The target is FlgF, a rod protein of the bacterial flagellar basal body. Its sequence, possibly a single domain, is: MDSIYSLMSALKGQQRQMDAVANNLANTETPGYKKDSVLFREMFSEYAEQDRESDQESFAHEEFMSPLGRGHTSYVMPDHVSPRMTTGRITPTNSPFDLALQTDGFFTVESDRGLAYSRNGRFLRDAAGYLVTGNGERVMGYNGPIQAKGKHFSVGTDGTVLVDNQKVDVLKIVRFEQPDRLTKMGNNLFVPSSDAQAPILQKEPLIQQGVFEGSNVDPVQELTEMINLNRHYDAAQRALRGNDELTEQAITIARI

The site consists mostly of loops, with a few strand residues, and the binder is a nanobody that starts as: QVQLQESGGGLVQAGGSLRLSCTTSGFTSRNYVLSWFRQAPGEEREFVGEIFWLRDVTRYADSVKGRFTISRDNAKNTFYLQMNSLKTEDTAVYYCARDSDFTDSTAAKYYDPWGQGTQVTVSS

This is the structural model for those sequences.
Amino acid sequence: MDSIYSLMSALKGQQRQMDAVANNLANTETPGYKKDSVLFREMFSEYAEQDRESDQESFAHEEFMSPLGRGHTSYVMPDHVSPRMTTGRITPTNSPFDLALQTDGFFTVESDRGLAYSRNGRFLRDAAGYLVTGNGERVMGYNGPIQAKGKHFSVGTDGTVLVDNQKVDVLKIVRFEQPDRLTKMGNNLFVPSSDAQAPILQKEPLIQQGVFEGSNVDPVQELTEMINLNRHYDAAQRALRGNDELTEQAITIARI
Amino acid sequence: QVQLQESGGGLVQAGGSLRLSCTTSGFTSRNYVLSWFRQAPGEEREFVGEIFWLRDVTRYADSVKGRFTISRDNAKNTFYLQMNSLKTEDTAVYYCARDSDFTDSTAAKYYDPWGQGTQVTVSS
Repeated sequence: MDSIYSLMSALKGQQRQMDAVANNLANTETPGYKKDSVLFREMFSEYAEQDRESDQESFAHEEFMSPLGRGHTSYVMPDHVSPRMTTGRITPTNSPFDLALQTDGFFTVESDRGLAYSRNGRFLRDAAGYLVTGNGERVMGYNGPIQAKGKHFSVGTDGTVLVDNQKVDVLKIVRFEQPDRLTKMGNNLFVPSSDAQAPILQKEPLIQQGVFEGSNVDPVQELTEMINLNRHYDAAQRALRGNDELTEQAITIARI
Repeated sequence: QVQLQESGGGLVQAGGSLRLSCTTSGFTSRNYVLSWFRQAPGEEREFVGEIFWLRDVTRYADSVKGRFTISRDNAKNTFYLQMNSLKTEDTAVYYCARDSDFTDSTAAKYYDPWGQGTQVTVSS
């Protein structure tokens, strides 16, 4: 019975990976996008422990820790999706409102659910003169929302914001000690998963104006990964169907 | 080694002004954040305002924005809190503190060290 649970665990893991690759492919042209990776945790199956009657505890707990075919009582389950924070390609646009971070860190923006963070530096100026994202979230400086009302908007490499040659603020660029633990909140925004990871001001940001950071997704690599995942998924499905003679006994276990 | 000392507190009438000073010593670089907090009797410490020293940018709590101003003097290693249009609810012990980890938070737990505090009393 552990072989059916191992196959179901593998199918769920591969489905999550396929979903992540599909999302990455859909966002190959999304500015500041950070590709998703599925993180796995080692899990002890409650179904294996629930199978007390078998008492065949000779099964090792690591039977599917890897696709190398170890075949034991423990298995790896997807735990969560984690963004990969590698830098995307820089694309020149010559818009003064397009910015890219050349260093670690994130722009700070104000969403309707509080502060959020983004690598997407494709900004606009709203009717009130504020610097905003494409979804209207206000871009934050150290002193509050950035007011960009004026003829000439300039951002120095250190994040200093000038409007008509007068300093108005400094862009609030933050970093996190564990950026792979940020969660995506939609609209290409990140938030920390708990209050324990407070943002840290980036002491020495390096900002370039007139460009934006593209997605860090390589579509050729993602397509190759999709093909490999489809092959592994099909193989797991064929293995599950090949157990049809045992399915009647296993159906009761799988329904529990 | 890093020390902060407040001065300039006292008694002032409502609507008046007062200037607090925080003198720093033992700092080896200018890349830090210094903040003012206040604590009324029986209450927790409340963020007032701060300065990112190297960038010379400031921010303030909403309750004091427009009335209080923070400035610095690099030559004296001193930063100031200029309090204008004082109200009786501004009565508190005022502390300066450093955020050496550059945490983007106004929570007091991210600040170390603290000064001794200076009393500000606003009479009605």

Numbering is sequential along each chain. Every structure and binding effect described here is computed, not measured. Each nanobody mutant is compared with its parent, the best design so far, and its substitutions are kept only where stated.

Would arginine 55 to lysine, aspartate 56 to glutamine, threonine 103 to aspartate and aspartate 104 to glutamate mature affinity? No, predicted affinity erodes sharply. In the parent, Arg55 and Asp104 form salt bridges with target Asp158 and Lys172, respectively. The mutant keeps both charges yet cannot be placed reliably, so side-chain shape or the added acid at 103 may matter.

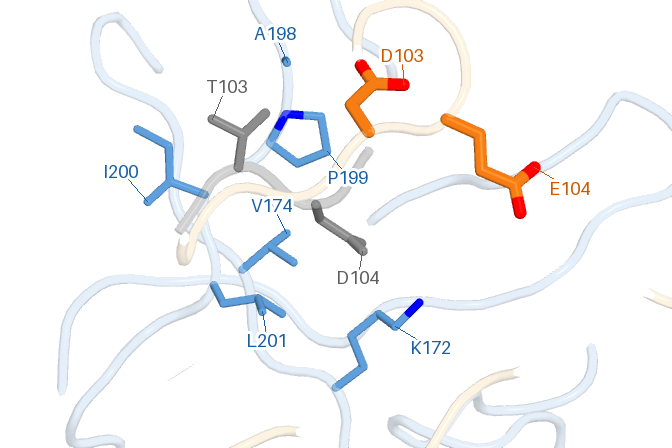
Aspartate 104 to glutamate and threonine 103 to aspartate are overlaid on the parent's pose near target Lys172 and Ala198, with old side chains gray, new ones orange and target residues blue. The close-ups each come from a single predicted structure, whose polar contacts are dashed; the description keeps to bonds found in a majority of the models.

Is phenylalanine 52 to histidine with phenylalanine 102 to leucine harmful or helpful? Harmful, the prediction suggests. The parent's Phe52 rests against target Tyr142, and its Phe102 against target Leu201 and Lys203. The mutant has no clear binding position, and the two effects cannot be separated.

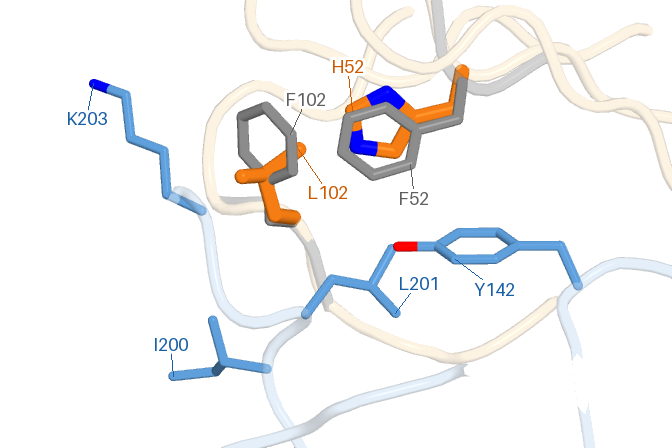
Phenylalanine 52 to histidine and phenylalanine 102 to leucine appear with target Tyr142, Leu201 and Lys203.

True or false: arginine 55 to tyrosine, arginine 59 to lysine, phenylalanine 102 to tryptophan and aspartate 104 to leucine would outperform the parent? False, this mutant is predicted to underperform badly. It removes the binder's charged partners for target Asp158 and Lys172, which may be why no convincing complex emerges.

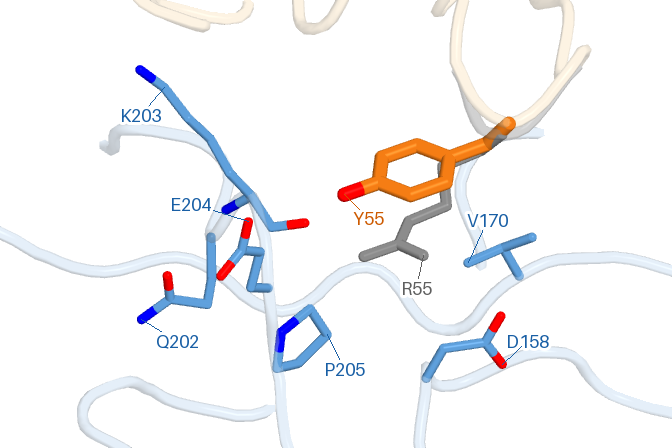
Arginine 55 to tyrosine is overlaid on the parent's pose near target Asp158 and Val170.

Plainly, does glutamate 50 to isoleucine with arginine 59 to leucine help or harm binding? It greatly harms predicted binding. The parent's Glu50 hydrogen-bonds to target Tyr142, while its Arg59 sits near the like-charged target Lys172. The mutant's placement is uncertain, but losing polar groups here may cost more than relieving repulsion gains.

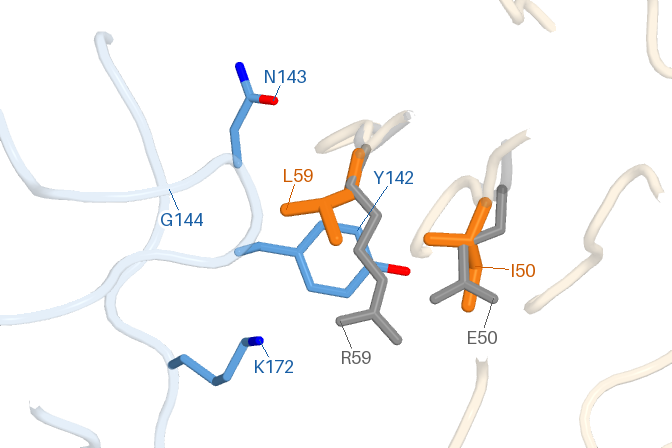
Glutamate 50 to isoleucine and arginine 59 to leucine are overlaid on the parent's pose near target Tyr142 and Lys172.

True or false: arginine 55 to isoleucine with phenylalanine 102 to leucine would favor binding? False, the pair is expected to disfavor it strongly. Isoleucine cannot reproduce arginine's salt bridge to target Asp158 or its hydrogen bond to the target's Lys203 backbone. That is a plausible cause, though there is no dependable mutant structure to inspect.

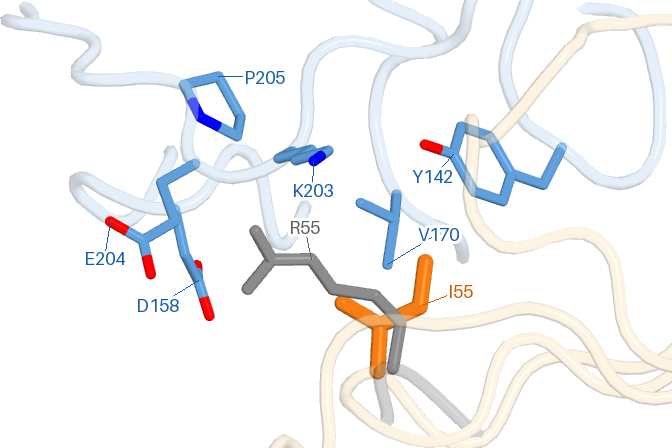
Arginine 55 to isoleucine appears with target Asp158, Val170 and Lys203.

How does tyrosine 32 to phenylalanine with threonine 103 to arginine alter recognition? Predicted recognition improves, and this mutant becomes the parent. In CDR3, Thr103 only grazed the target. Arg103 forms a salt bridge with target Glu177, hydrogen-bonds to target Gln197 and the Ala198 backbone, and lies against target Ile200. Binder Tyr110 also settles against that alanine, while binder Asp104 loses packing with target Pro199. Binder position 32 makes no lasting contact either way, so arginine's reach and charge are the likelier explanation, though untested alone.

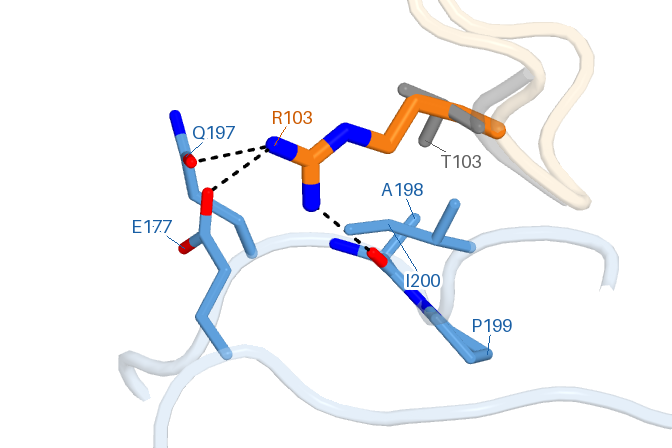
Threonine 103 to arginine appears with target Glu177, Gln197, Ala198 and Ile200.

Would valine 33 to isoleucine, valine 57 to isoleucine, serine 100 to aspartate and alanine 108 to proline be affinity-maturing? Yes, predicted affinity rises, and all four are kept. Binder Ile57, like the smaller valine, nestles against target Tyr142 and Val170. The binder's Ile33 and Asp100 now brush target Leu201 and Lys203, respectively, its Pro108 makes no stable contact, and its Arg55 loses a backbone hydrogen bond to target Lys167. These modest shifts do not clearly explain the gain.

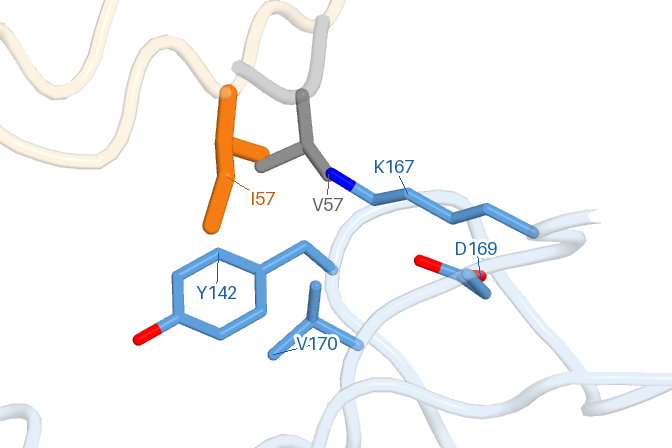
Valine 57 to isoleucine appears with target Tyr142 and Val170.

Are phenylalanine 52 to tryptophan, threonine 58 to glutamine, arginine 103 to serine and tyrosine 110 to valine harmful or helpful? Very harmful, by prediction. All four parent residues touch the target, at Tyr142, Asn143, Glu177 and Ala198 respectively, and the mutant finds no reliable fit. Short, neutral serine cannot replace arginine's salt bridge, which is one of several possible costs.

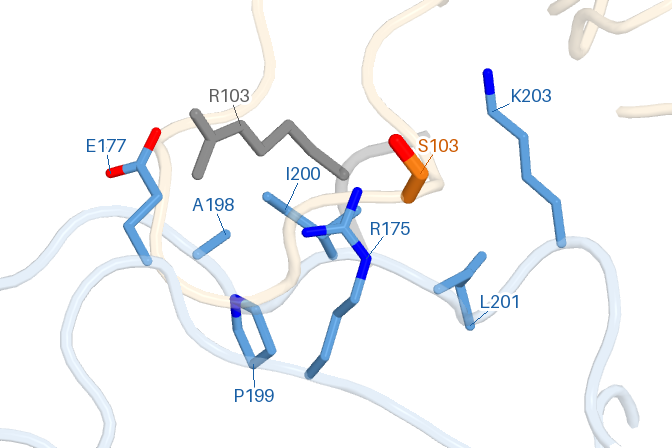
Arginine 103 to serine is overlaid on the parent's pose near target Glu177 and Ala198.

True or false: arginine 30 to serine, leucine 34 to methionine, tryptophan 53 to arginine and lysine 109 to glutamate would beat the parent? False, computed binding falls far short. None of these positions steadily touched the target before. Binder Arg53 gains a hydrogen bond to the target's Lys203 backbone, but binder Arg55 loses its hold on target Asp158, apparently a poor exchange.

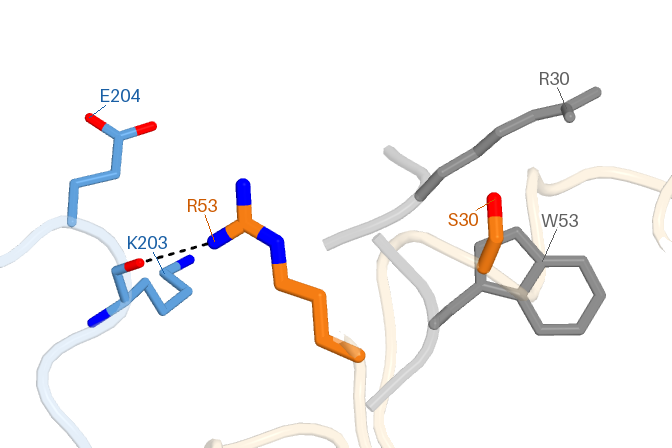
Tryptophan 53 to arginine and arginine 30 to serine appear with target Lys203 and Glu204.

Does asparagine 31 to arginine with serine 105 to tyrosine help or harm? It severely harms modelled binding. The parent's Asn31 and Ser105 just skim target Lys203 and Ala198, respectively. The mutant cannot be positioned with confidence; a positive charge near lysine, or extra bulk, may be responsible.

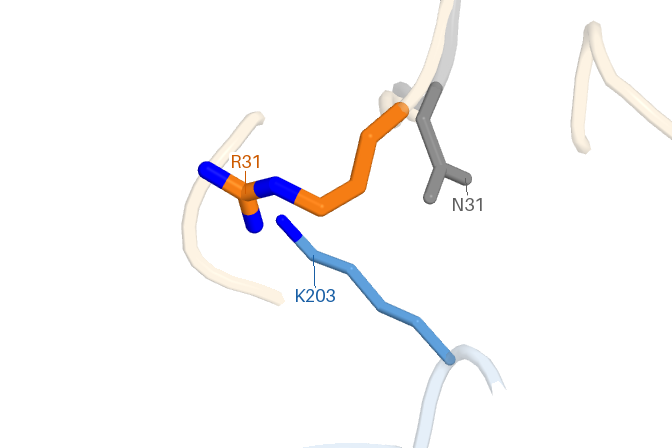
Asparagine 31 to arginine is overlaid on the parent's pose near target Lys203.

True or false: arginine 55 to threonine with isoleucine 57 to phenylalanine would favor binding? False, predicted binding is much weaker. Binder Thr55 gives up arginine's contacts with target Asp158 and makes no steady replacement. Binder Phe57 still meets target Tyr142 but trades target Val170 for Asn143, which loses its backbone hydrogen bond with binder Thr58. Either disturbance could contribute.

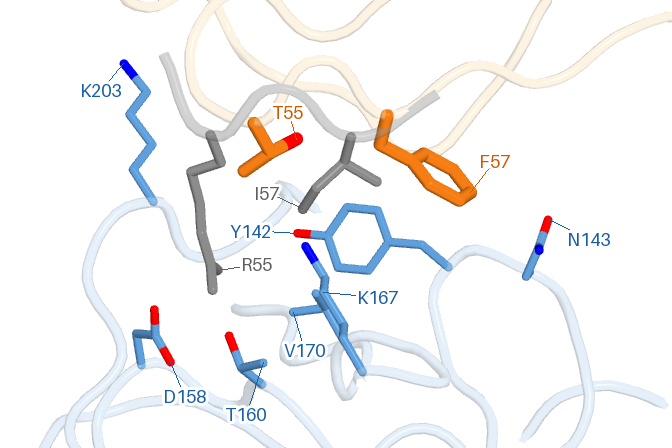
Arginine 55 to threonine and isoleucine 57 to phenylalanine appear with target Tyr142, Asn143 and Asp158.

How does arginine 55 to tryptophan with threonine 58 to valine affect recognition? Modelled recognition worsens. Binder Trp55 leans on target Tyr142 and Val170 and makes a backbone hydrogen bond to target Lys167. This seemingly fails to repay the lost salt bridge to target Asp158 and the hydrogen bond to target Asn143, which binder Val58 hardly touches.

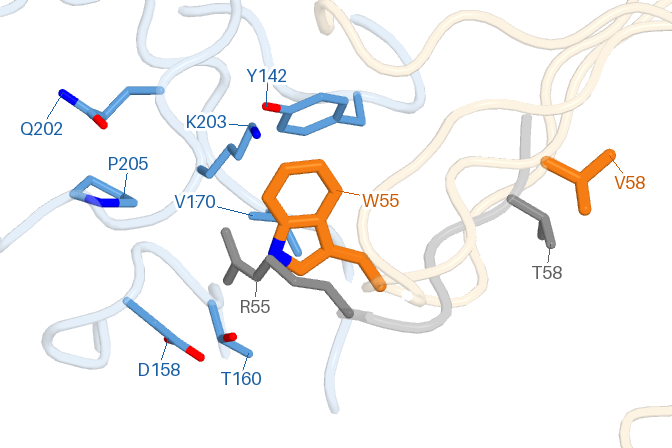
Arginine 55 to tryptophan and threonine 58 to valine appear with target Tyr142, Asp158 and Val170.

Would tryptophan 53 to arginine with leucine 54 to asparagine mature affinity? Yes, computed affinity improves, and both are carried forward. Neither position steadily contacts the target before or after, but nearby binder Asp56 gains a salt bridge and a backbone hydrogen bond with target Lys167. The benefit may therefore come through the shape of CDR2. Binder Arg53 also appeared in an earlier, much poorer mutant, so the accompanying substitutions seem to matter.

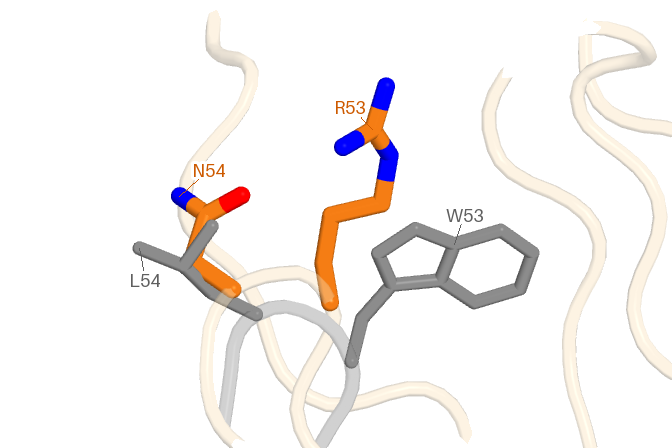
Tryptophan 53 to arginine and leucine 54 to asparagine appear with no target residue close enough to draw.

Is asparagine 31 to aspartate with tyrosine 110 to asparagine harmful or helpful? Markedly harmful, the computation indicates. The parent's Tyr110 presses against target Ala198 and hydrogen-bonds to its backbone, which asparagine may be too short to reach. An acid at binder position 31 might attract target Lys203, yet no trustworthy complex results.

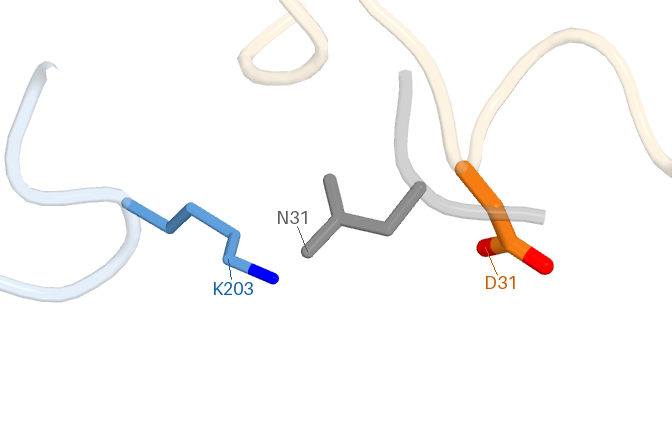
Asparagine 31 to aspartate is overlaid on the parent's pose near target Lys203.

True or false: isoleucine 57 to phenylalanine with arginine 103 to tyrosine would outperform the parent? False, it is expected to bind far less well. Binder Phe57 retains packing with target Tyr142 and Val170, as does binder Tyr103 with target Ala198 and Ile200. However, arginine's bonds to target Glu177 and Gln197 vanish, along with binder Asp56's bonds to target Lys167. Packing alone appears insufficient.

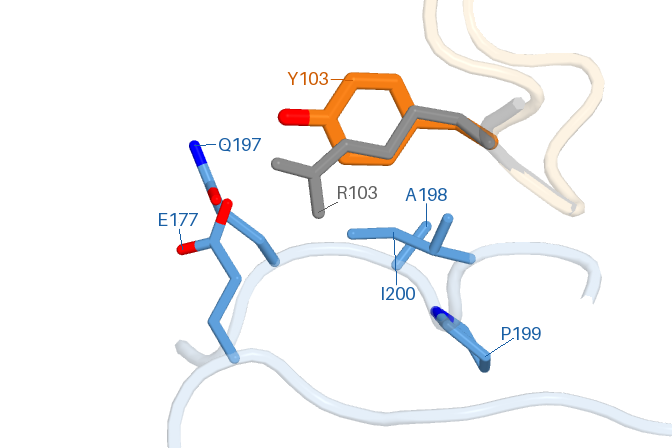
Arginine 103 to tyrosine appears with target Glu177, Gln197 and Ile200.

Plainly, does arginine 30 to serine with phenylalanine 102 to glycine help or harm? Neither, really: predicted binding is about the same, so the parent stays. Binder position 30 still has no steady contact. Binder Gly102 loses the ring's packing against target Lys203 but keeps the backbone hydrogen bond to target Leu201. New contacts may compensate, from binder Asn31 and Phe52 to target Lys203 and from that asparagine to target Glu204.

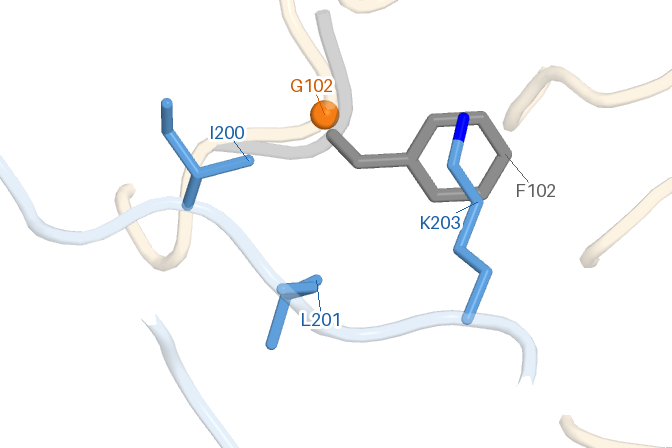
Phenylalanine 102 to glycine appears with target Ile200, Leu201 and Lys203.

The best design carries Phe32, Ile33, Arg53, Asn54, Ile57, Asp100, Arg103 and Pro108. It is predicted to bind far better than the start, with moderate confidence in its interface, and reads: QVQLQESGGGLVQAGGSLRLSCTTSGFTSRNFILSWFRQAPGEEREFVGEIFRNRDITRYADSVKGRFTISRDNAKNTFYLQMNSLKTEDTAVYYCARDDDFRDSTAPKYYDPWGQGTQVTVSS

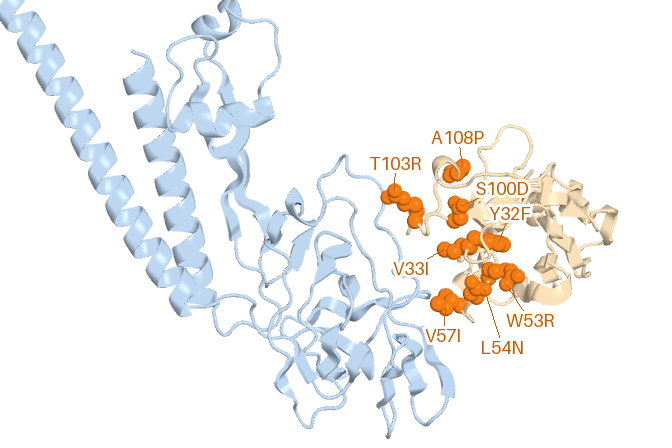
The final complex shows the target in pale blue and the binder in pale orange, with side chains that differ from the start as orange spheres.

The predictions favor a binder that matches this target's scattered charges: binder Arg55 with target Asp158, binder Asp56 with target Lys167, binder Arg103 with target Glu177, and binder Asp104 with target Lys172. They also favor an aromatic Phe52 and an aliphatic Ile57 on the binder against target Tyr142, binder Thr58 beside target Asn143, and binder Tyr110 over target Ala198. At binder position 102, the backbone hydrogen bond seems more important than the ring.

They disfavor exchanging salt bridges for hydrophobic packing, enlarging binder positions 52 or 57, and making binder positions 50 and 59 both nonpolar. Because every mutant combines substitutions, each of these preferences remains an inference.